A phenylalanine, set on a loop just ahead of a short helical stretch, is the most distinctive residue of this site on the inhibitor of lysozyme (Ivy) from an unclassified Ciceribacter. The binder is a 91-residue minibinder. All structures and binding outcomes described here are computer predictions, and none has been measured.

Target sequence: MKRASLILAALLCATPQTVLSGESGRFLPRVVAESETHRESLSALVKGRRDIPIWVRSMISRDTYVALASEAIEVDGKPMELFRACEPRNCPVSEIRVLFSPDGKRAVMMSRDVDRGVTLLGDPSPAERVRLEE

Starting binder sequence: GFSIDIKLGKSKKAKTWYVNIEIDLDEDSDDYDELIKKIVKVAKEHKDLGAELASGIKLMFIFNGLKDEKDIKEALEAAKKIISSLIKKLK

Predicted starting complex, target first:
């Protein structure tokens, strides 16, 4: 009885790592407003950059950009959340993709714009780059 | 409660038209999260109609990249189907 209780407790402690899922269905402006960690990571990527469009550089302070519902994905066996956003009225020609780790501490981004081309931010890994550039 | 607006506009930068189904929800209402879940379900059920569910100033279904009147007409017909589904789900 005591040994069975110890085995059960050990099994419960050993099982938490089986869920490989991230958040999904979220919109970036709300995540930025509600999560300091996501906000700080996104700000660090875009602040002061002259090689990205103004609507991207100002995303922290201006939340009127168009945001798609996020997707939970896996990159190199790790859960990540993929956000897409675009310039209001100009989505076909100015868009971004952002990958966040579940805690929001790692952010990598692709910005694609008809005038500026493609810019990668945050030193994405090769696997992250594939998901950013899809 | 909620309201739905349809807007047609043109992007001079992209040289294409867009149709937006804008949904105005009260973010402070007790049923806000439930309504969001229902709207997301409508988006999944109609994913093949060419609209994307997005958030900006308002929650919206967006038809982008419309090049001419034929594309606009098709987008408006698809928008009618989405609106009908929204009415049934959000009543």

In the starting model, binder Ser11, Lys13, Ala14, Tyr18 and Asn64 meet the target loop that runs from Glu87 to Val93. Binder Leu53, Ser55 and Leu59 lie against target Phe27, and binder Glu52 touches target Leu68 and pairs with Arg84. Each design mutates the template, meaning the best binder so far, and is compared with it.

Carrying Asn64Lys, the binder is predicted to attach to the target less firmly. Asn64, in a binder loop, rests against target Pro92, whereas the lysine only grazes Cys91 and Pro92. A long, charged side chain probably covers the proline ring less well than a compact amide. The starting design remains the template.

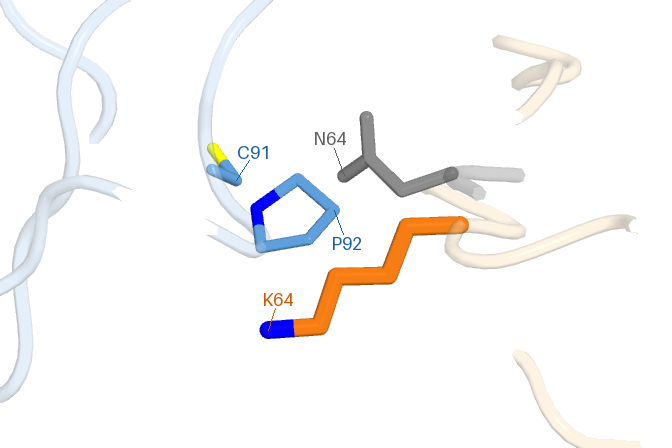
Asn64Lys beside target Cys91 and Pro92, with the old side chain in gray, the new one in orange and target residues in blue. Here and below, any dashes link polar atoms that lie close in one sampled model; some don't hold up in repeat predictions, and the text doesn't count them.

Were the binder to take on Ile57Val, the expected result would be essentially no change in binding. Either side chain at this loop position only brushes target Thr64, so removing one carbon plausibly costs little. Ile57 is retained.

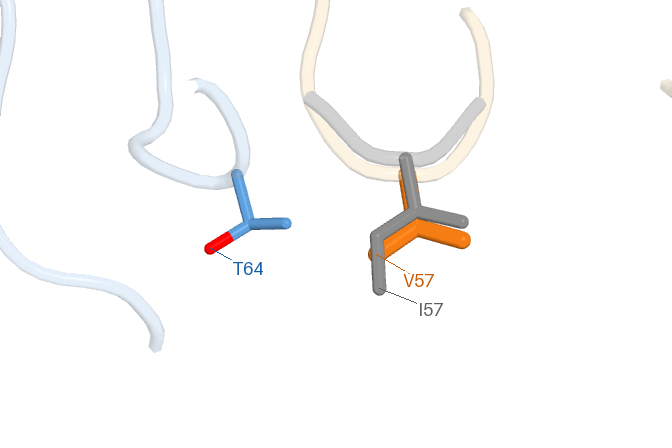
Ile57Val next to target Thr64.

The Ala14Val variant is thought to leave this binder far less able to bind the target. In the template, the methyl group of Ala14 sits on a loop against target Pro92 and Val93. With valine, the model finds no reliable arrangement of the complex, which suggests that this spot has little room for a branched side chain.

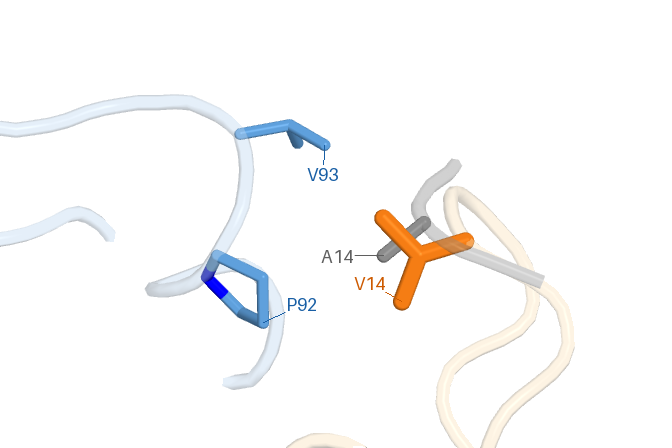
Ala14Val with target Pro92 and Val93.

Leu53Arg weakens predicted binding to the target. Leu53, on the binder's third strand, lies against target Phe27, while the arginine gives up that contact and merely skims Ala67, Leu68 and Ala69. Binder Tyr32 gains packing on target Arg30, but this apparently does not make up for trading a nonpolar contact for a charge with no partner.

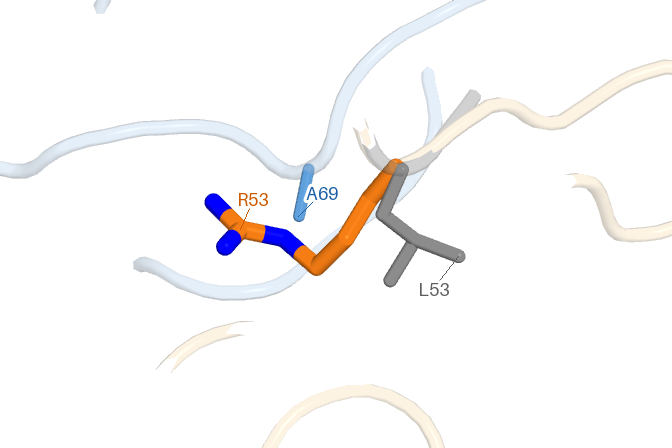
Leu53Arg near target Ala69, with the old binder superimposed on the new pose.

Ile62Met, when placed in the template, favorably shifts computed binding. Ile62, on the fourth strand, hardly reaches target Val66. Methionine packs against both Val66 and Cys91, and binder Met60 also comes to rest on Val66. The longer, unbranched side chain seems to fill a nonpolar space that isoleucine leaves open. This design becomes the template.

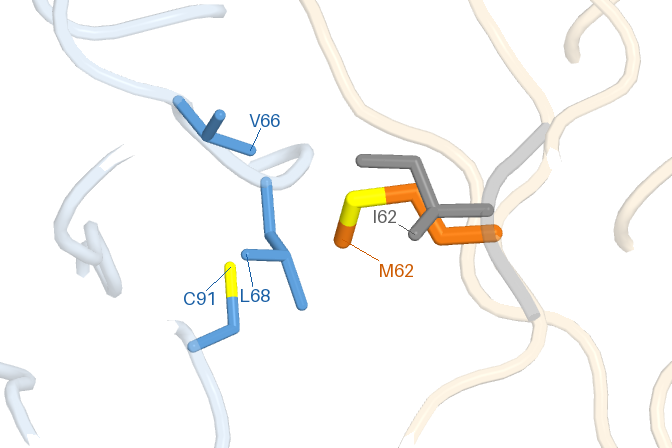
Ile62Met among target Val66, Leu68 and Cys91.

Carrying Glu52Phe + Ser55Val, the binder is expected to attach much less firmly, and no dependable pose emerges. Both positions are on the third strand. In the template, Glu52 lies on target Leu68 and forms a salt bridge with Arg84, while Ser55 touches Phe27 and makes a backbone hydrogen bond with Ala67. Phenylalanine cannot supply the salt bridge, and valine adds branching beside the paired backbone, but either mutation could be responsible.

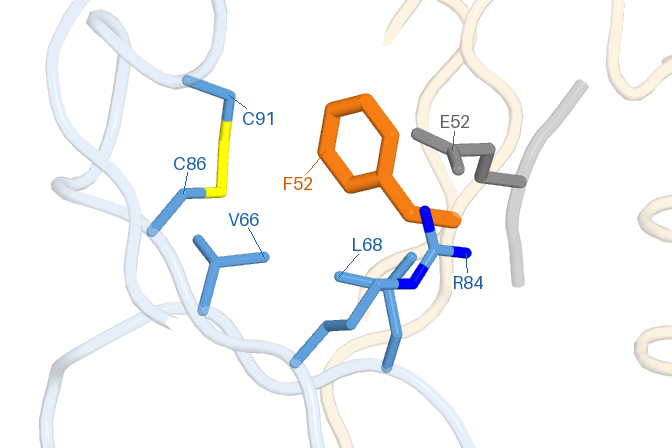
Glu52Phe near target Val66, Leu68 and Arg84, with the variant superimposed on the template's pose.

Were the binder to take on Gly56Leu, the predicted result would be a large loss of binding. Gly56 lies in the loop after the third strand, in slight contact with target Tyr65 and Val66, and the leucine variant cannot be placed on the target with confidence. The loop may need glycine's backbone freedom, or may simply lack space for a side chain.

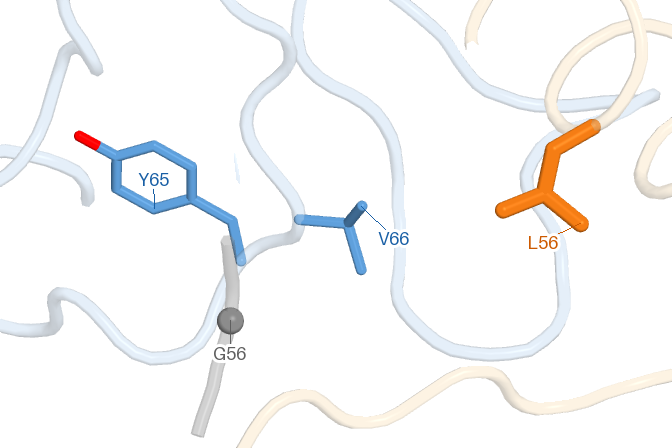
Gly56Leu beside target Tyr65 and Val66, with the variant superimposed on the template's pose.

The Tyr18Asp + Tyr32Gln variant is thought to be far less able to bind, and its model has no trustworthy pose. In the template, Tyr18 on the second strand lies against target Arg89, and Tyr32 on the first helix lightly touches Arg30. Aspartate is opposite in charge to arginine but lacks the broad ring on which an arginine can rest. That loss is a plausible cause, although Gln32 may contribute.

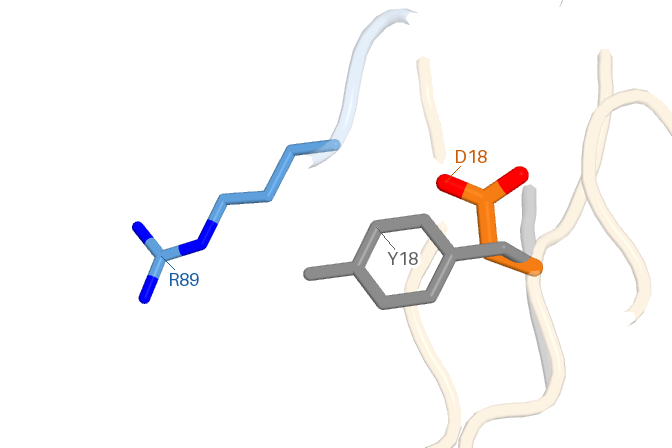
Tyr18Asp at target Arg89, with the variant superimposed on the template's pose.

Asp33Glu + Val40Gln strengthens modelled binding to the target. Both positions are on the first helix. Glu33 keeps the salt bridge that Asp33 makes with target Arg30, now with a longer reach. Val40 has no lasting contact with the target, whereas the amide of Gln40 hydrogen-bonds to the backbone of Gly25. The new bond is an appealing explanation, but neither mutation is tested alone. Both enter the template.

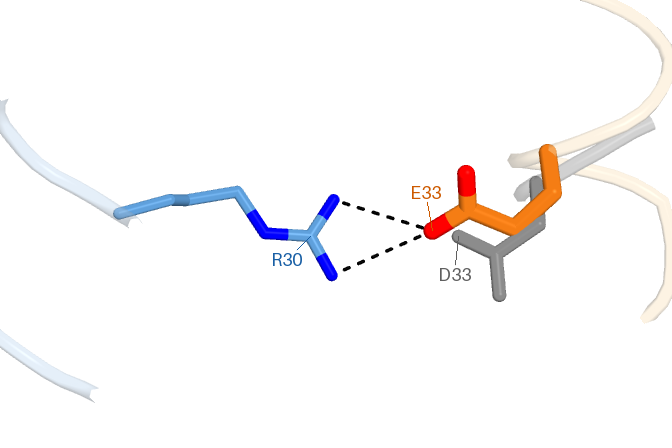
Asp33Glu with target Arg30.

Ala14Val + Tyr18His, when placed in the template, shifts predicted binding sharply for the worse. Val14 touches target Val93 but loses alanine's contact with Pro92. His18 still lies on Arg89, with a smaller ring than tyrosine, and binder Met60 leaves target Val66. Since Ala14Val alone is strongly unfavorable in the starting design, it may account for much of this loss, and the effect of histidine remains unknown.

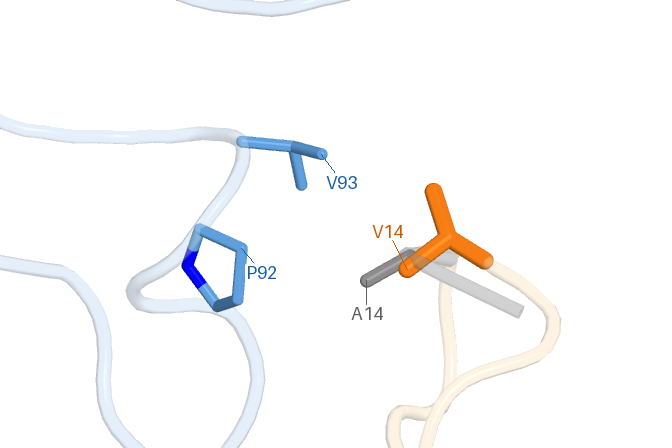
Ala14Val against target Pro92 and Val93.

Carrying Ser11Trp, the binder is predicted to hold the target far less firmly. Ser11, on the first strand, hydrogen-bonds to target Asn90 and to the backbone of Arg89. Tryptophan replaces these bonds with packing on Arg89, Asn90 and Pro92. Nearby, binder Lys13 loses its contact with Asn90 and its salt bridges to target Glu87 and Asp113, pairing with Asp115 instead. Binder Leu53 gains contacts with Phe27 and the Ala69 backbone, but these do not seem to offset the disrupted polar network.

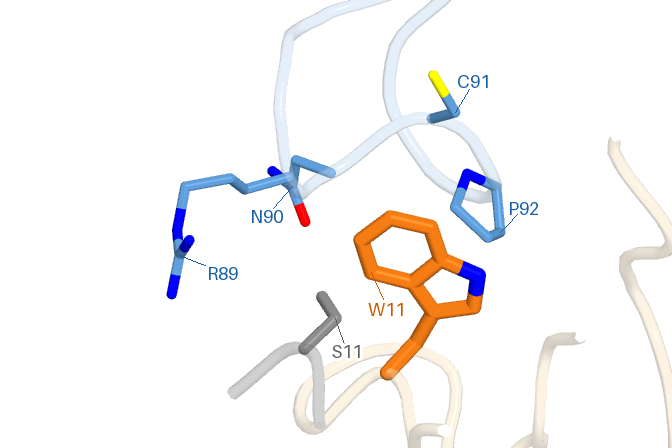
Ser11Trp beside target Arg89, Asn90, Cys91 and Pro92.

Were the binder to take on Ser11Glu, the computed result would be a loss of binding. Glutamate trades serine's hydrogen bonds for one to the backbone of target Asn90, and lies on Pro92. The binder's loop also rearranges its contacts: Lys12 packs on Arg89 and pairs with its backbone, while the Lys13 backbone bonds to Asn90. However, Lys13 lets go of target Glu87, Val93 and Asp113. As with tryptophan, a larger residue at position 11 appears to cost the lysine its salt bridges.

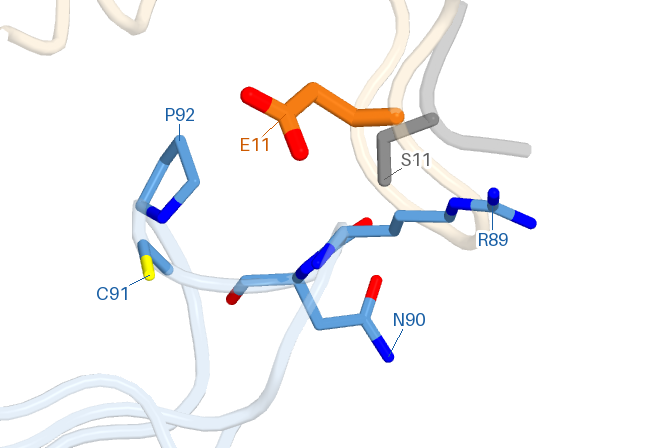
Ser11Glu beside target Arg89, Asn90, Cys91 and Pro92.

The Ala14Ile + Gly56Asn variant is thought to leave this binder much less able to bind the target. Ile14 keeps alanine's contacts with target Pro92 and Val93. Asn56 goes beyond glycine's light touch, hydrogen-bonding to the backbone of Thr64 and Tyr65 and resting on Val66. Binder Lys13 also gains a backbone bond to Asn90, and Leu53 gains packing on Phe27. These contacts do not explain the loss. Strain is possible at either position, since both also fare poorly when enlarged singly.

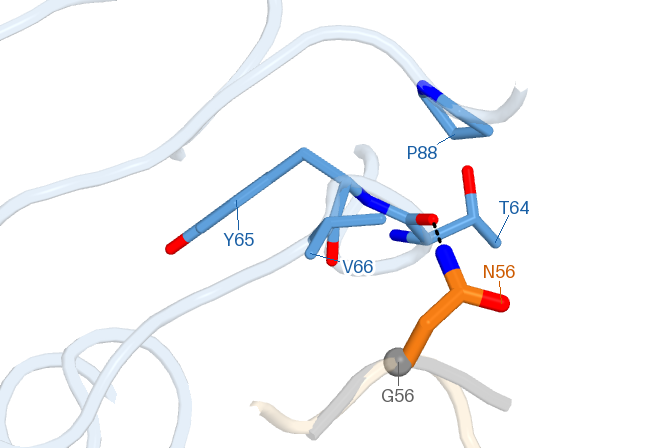
Gly56Asn near target Thr64, Tyr65 and Val66.

Ser11Glu + Glu33Gln weakens predicted binding. Glu11 lies on target Pro92 without serine's hydrogen bonds, and binder Lys12 and Lys13 shift as they do with Ser11Glu alone, again giving up the salt bridges to Glu87 and Asp113. The neutral Gln33 loses the salt bridge to target Arg30 and scarcely touches it. Ser11Glu is already unfavorable by itself, so the cost of removing this charge is uncertain.

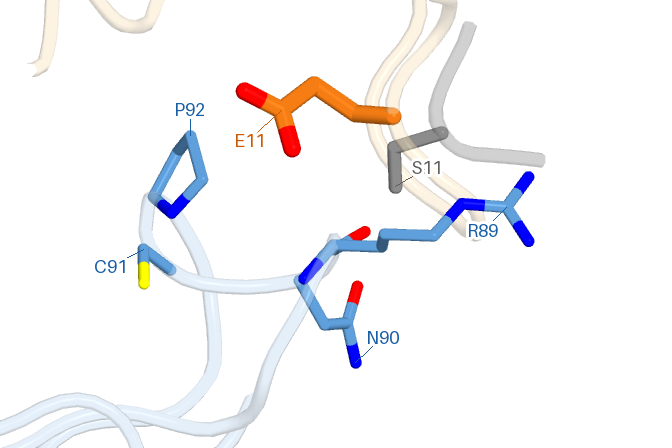
Ser11Glu with target Arg89, Asn90, Cys91 and Pro92.

Ser55Met, when placed in the template, moves modelled binding in a favorable direction. Methionine preserves the third strand's backbone hydrogen bond to target Ala67 and the contact with Phe27, and extends to pack on Arg30 as well. Its flexible, nonpolar side chain probably covers more of the aromatic ring and the arginine's hydrocarbon stem than serine can. Met55 is carried forward.

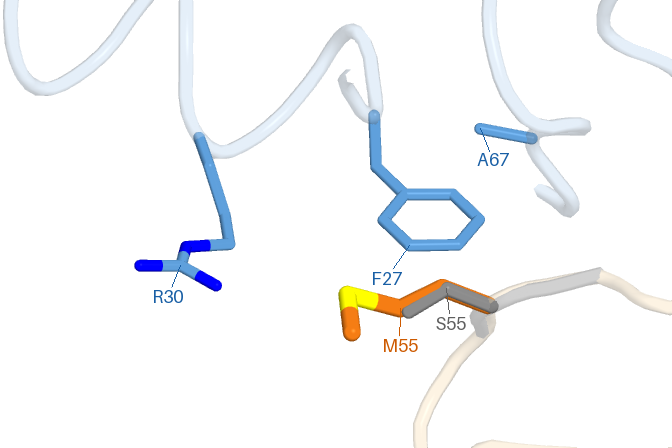
Ser55Met among target Phe27, Arg30 and Ala67.

Carrying Leu59Phe + Ile87Glu, the binder is expected to attach more firmly. Phe59, on the fourth strand, lies against target Phe27 as leucine does, and binder Gln40 now joins it there. Binder position 87, on the second helix, makes no persistent target contact as either residue. Contacts from binder Lys13 to target Val114 and from Met60 to Val66 disappear. Ring-against-ring packing may explain the gain, though an indirect effect of the glutamate cannot be excluded. The template takes both mutations.

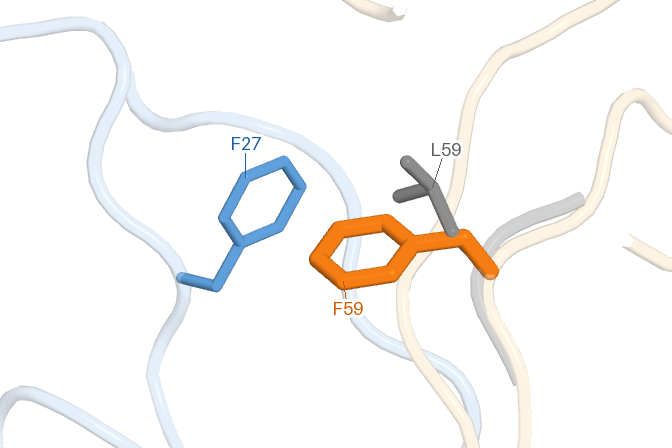
Leu59Phe against target Phe27.

Were the binder to take on Tyr32Phe + Met55Lys, the predicted result would be a severe loss of binding. Phe32 lacks tyrosine's slight contact with target Arg30. Lys55 retains Phe27 and the Ala67 backbone bond but no longer packs on Arg30. The binder shifts on the target, breaking the salt bridge from Glu33 to Arg30 and pulling Gln40 away from Gly25 and Phe27. Repulsion between lysine and Arg30 is a reasonable inference, although the missing tyrosine hydroxyl may also matter.

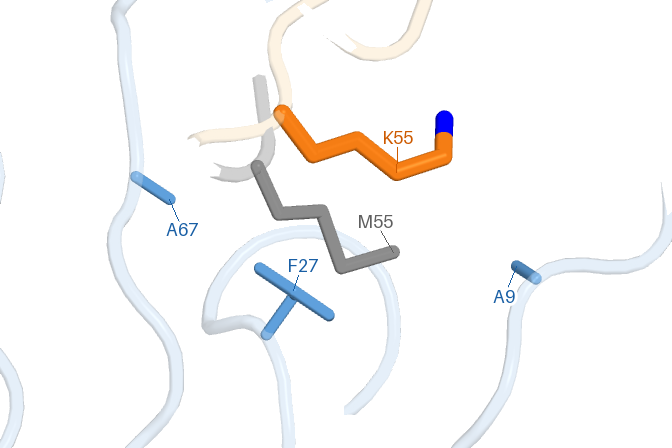
Met55Lys near target Phe27 and Ala67, with the old binder superimposed on the new pose.

The Gly65Asn variant is thought to leave this binder about as able to bind as before. Asparagine in this loop packs against target Pro92, which glycine only grazes. The added contact brings no clear benefit, perhaps because binder Ala14 and Asn64 already cover the proline. The template keeps Gly65.

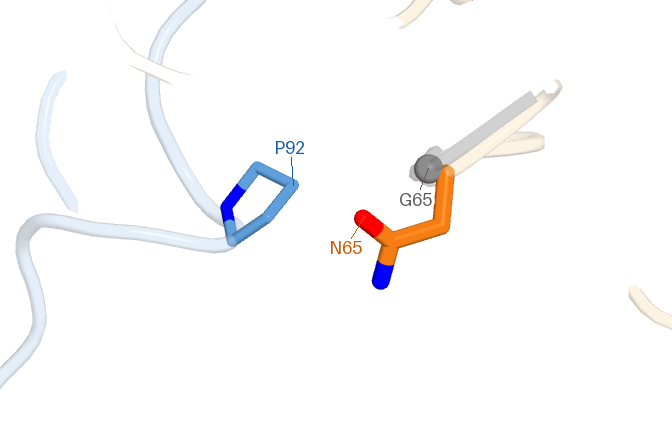
Gly65Asn next to target Pro92.

The best design overall combines Asp33Glu + Val40Gln + Ser55Met + Leu59Phe + Ile62Met + Ile87Glu. It is predicted to bind far better than the starting design, and its interface is modelled with confidence.

Final binder sequence: GFSIDIKLGKSKKAKTWYVNIEIDLDEDSDDYEELIKKIQKVAKEHKDLGAELAMGIKFMFMFNGLKDEKDIKEALEAAKKIISSLEKKLK

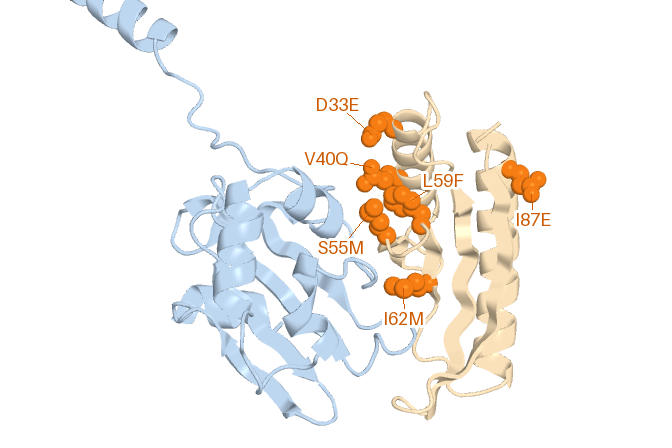
The whole final complex, with the target in pale blue, the binder in pale orange and the side chains that differ from the start as orange spheres.

Around target Phe27 and Arg30, the predictions favor nonpolar cover with polar contacts at its edge. Binder Met55 spans both residues while its backbone pairs with Ala67. The best design also sets Phe59 against Phe27, Glu33 against Arg30 and Gln40 against the Gly25 backbone, although each of these arrives with a second mutation. Designs that put a positive charge at binder position 53 or 55 fare worse. At position 62, the predictions favor methionine's reach to target Val66 and Cys91, and the best design retains Glu52 opposite Arg84.

Along the target loop from Glu87 to Val93, the predictions favor small, closely fitted side chains: serine at binder position 11 to bond with Arg89 and Asn90, alanine at 14 against Pro92 and Val93, and asparagine over lysine at 64. Binder Lys13, paired with target Glu87, and Tyr18, lying on Arg89, appear worth preserving. Glycine is favored at position 56, whereas 57 and 65 tolerate the modest changes tried. Above all, the predictions argue against enlarging positions 11, 14 and 56, even when the larger residue makes new contacts.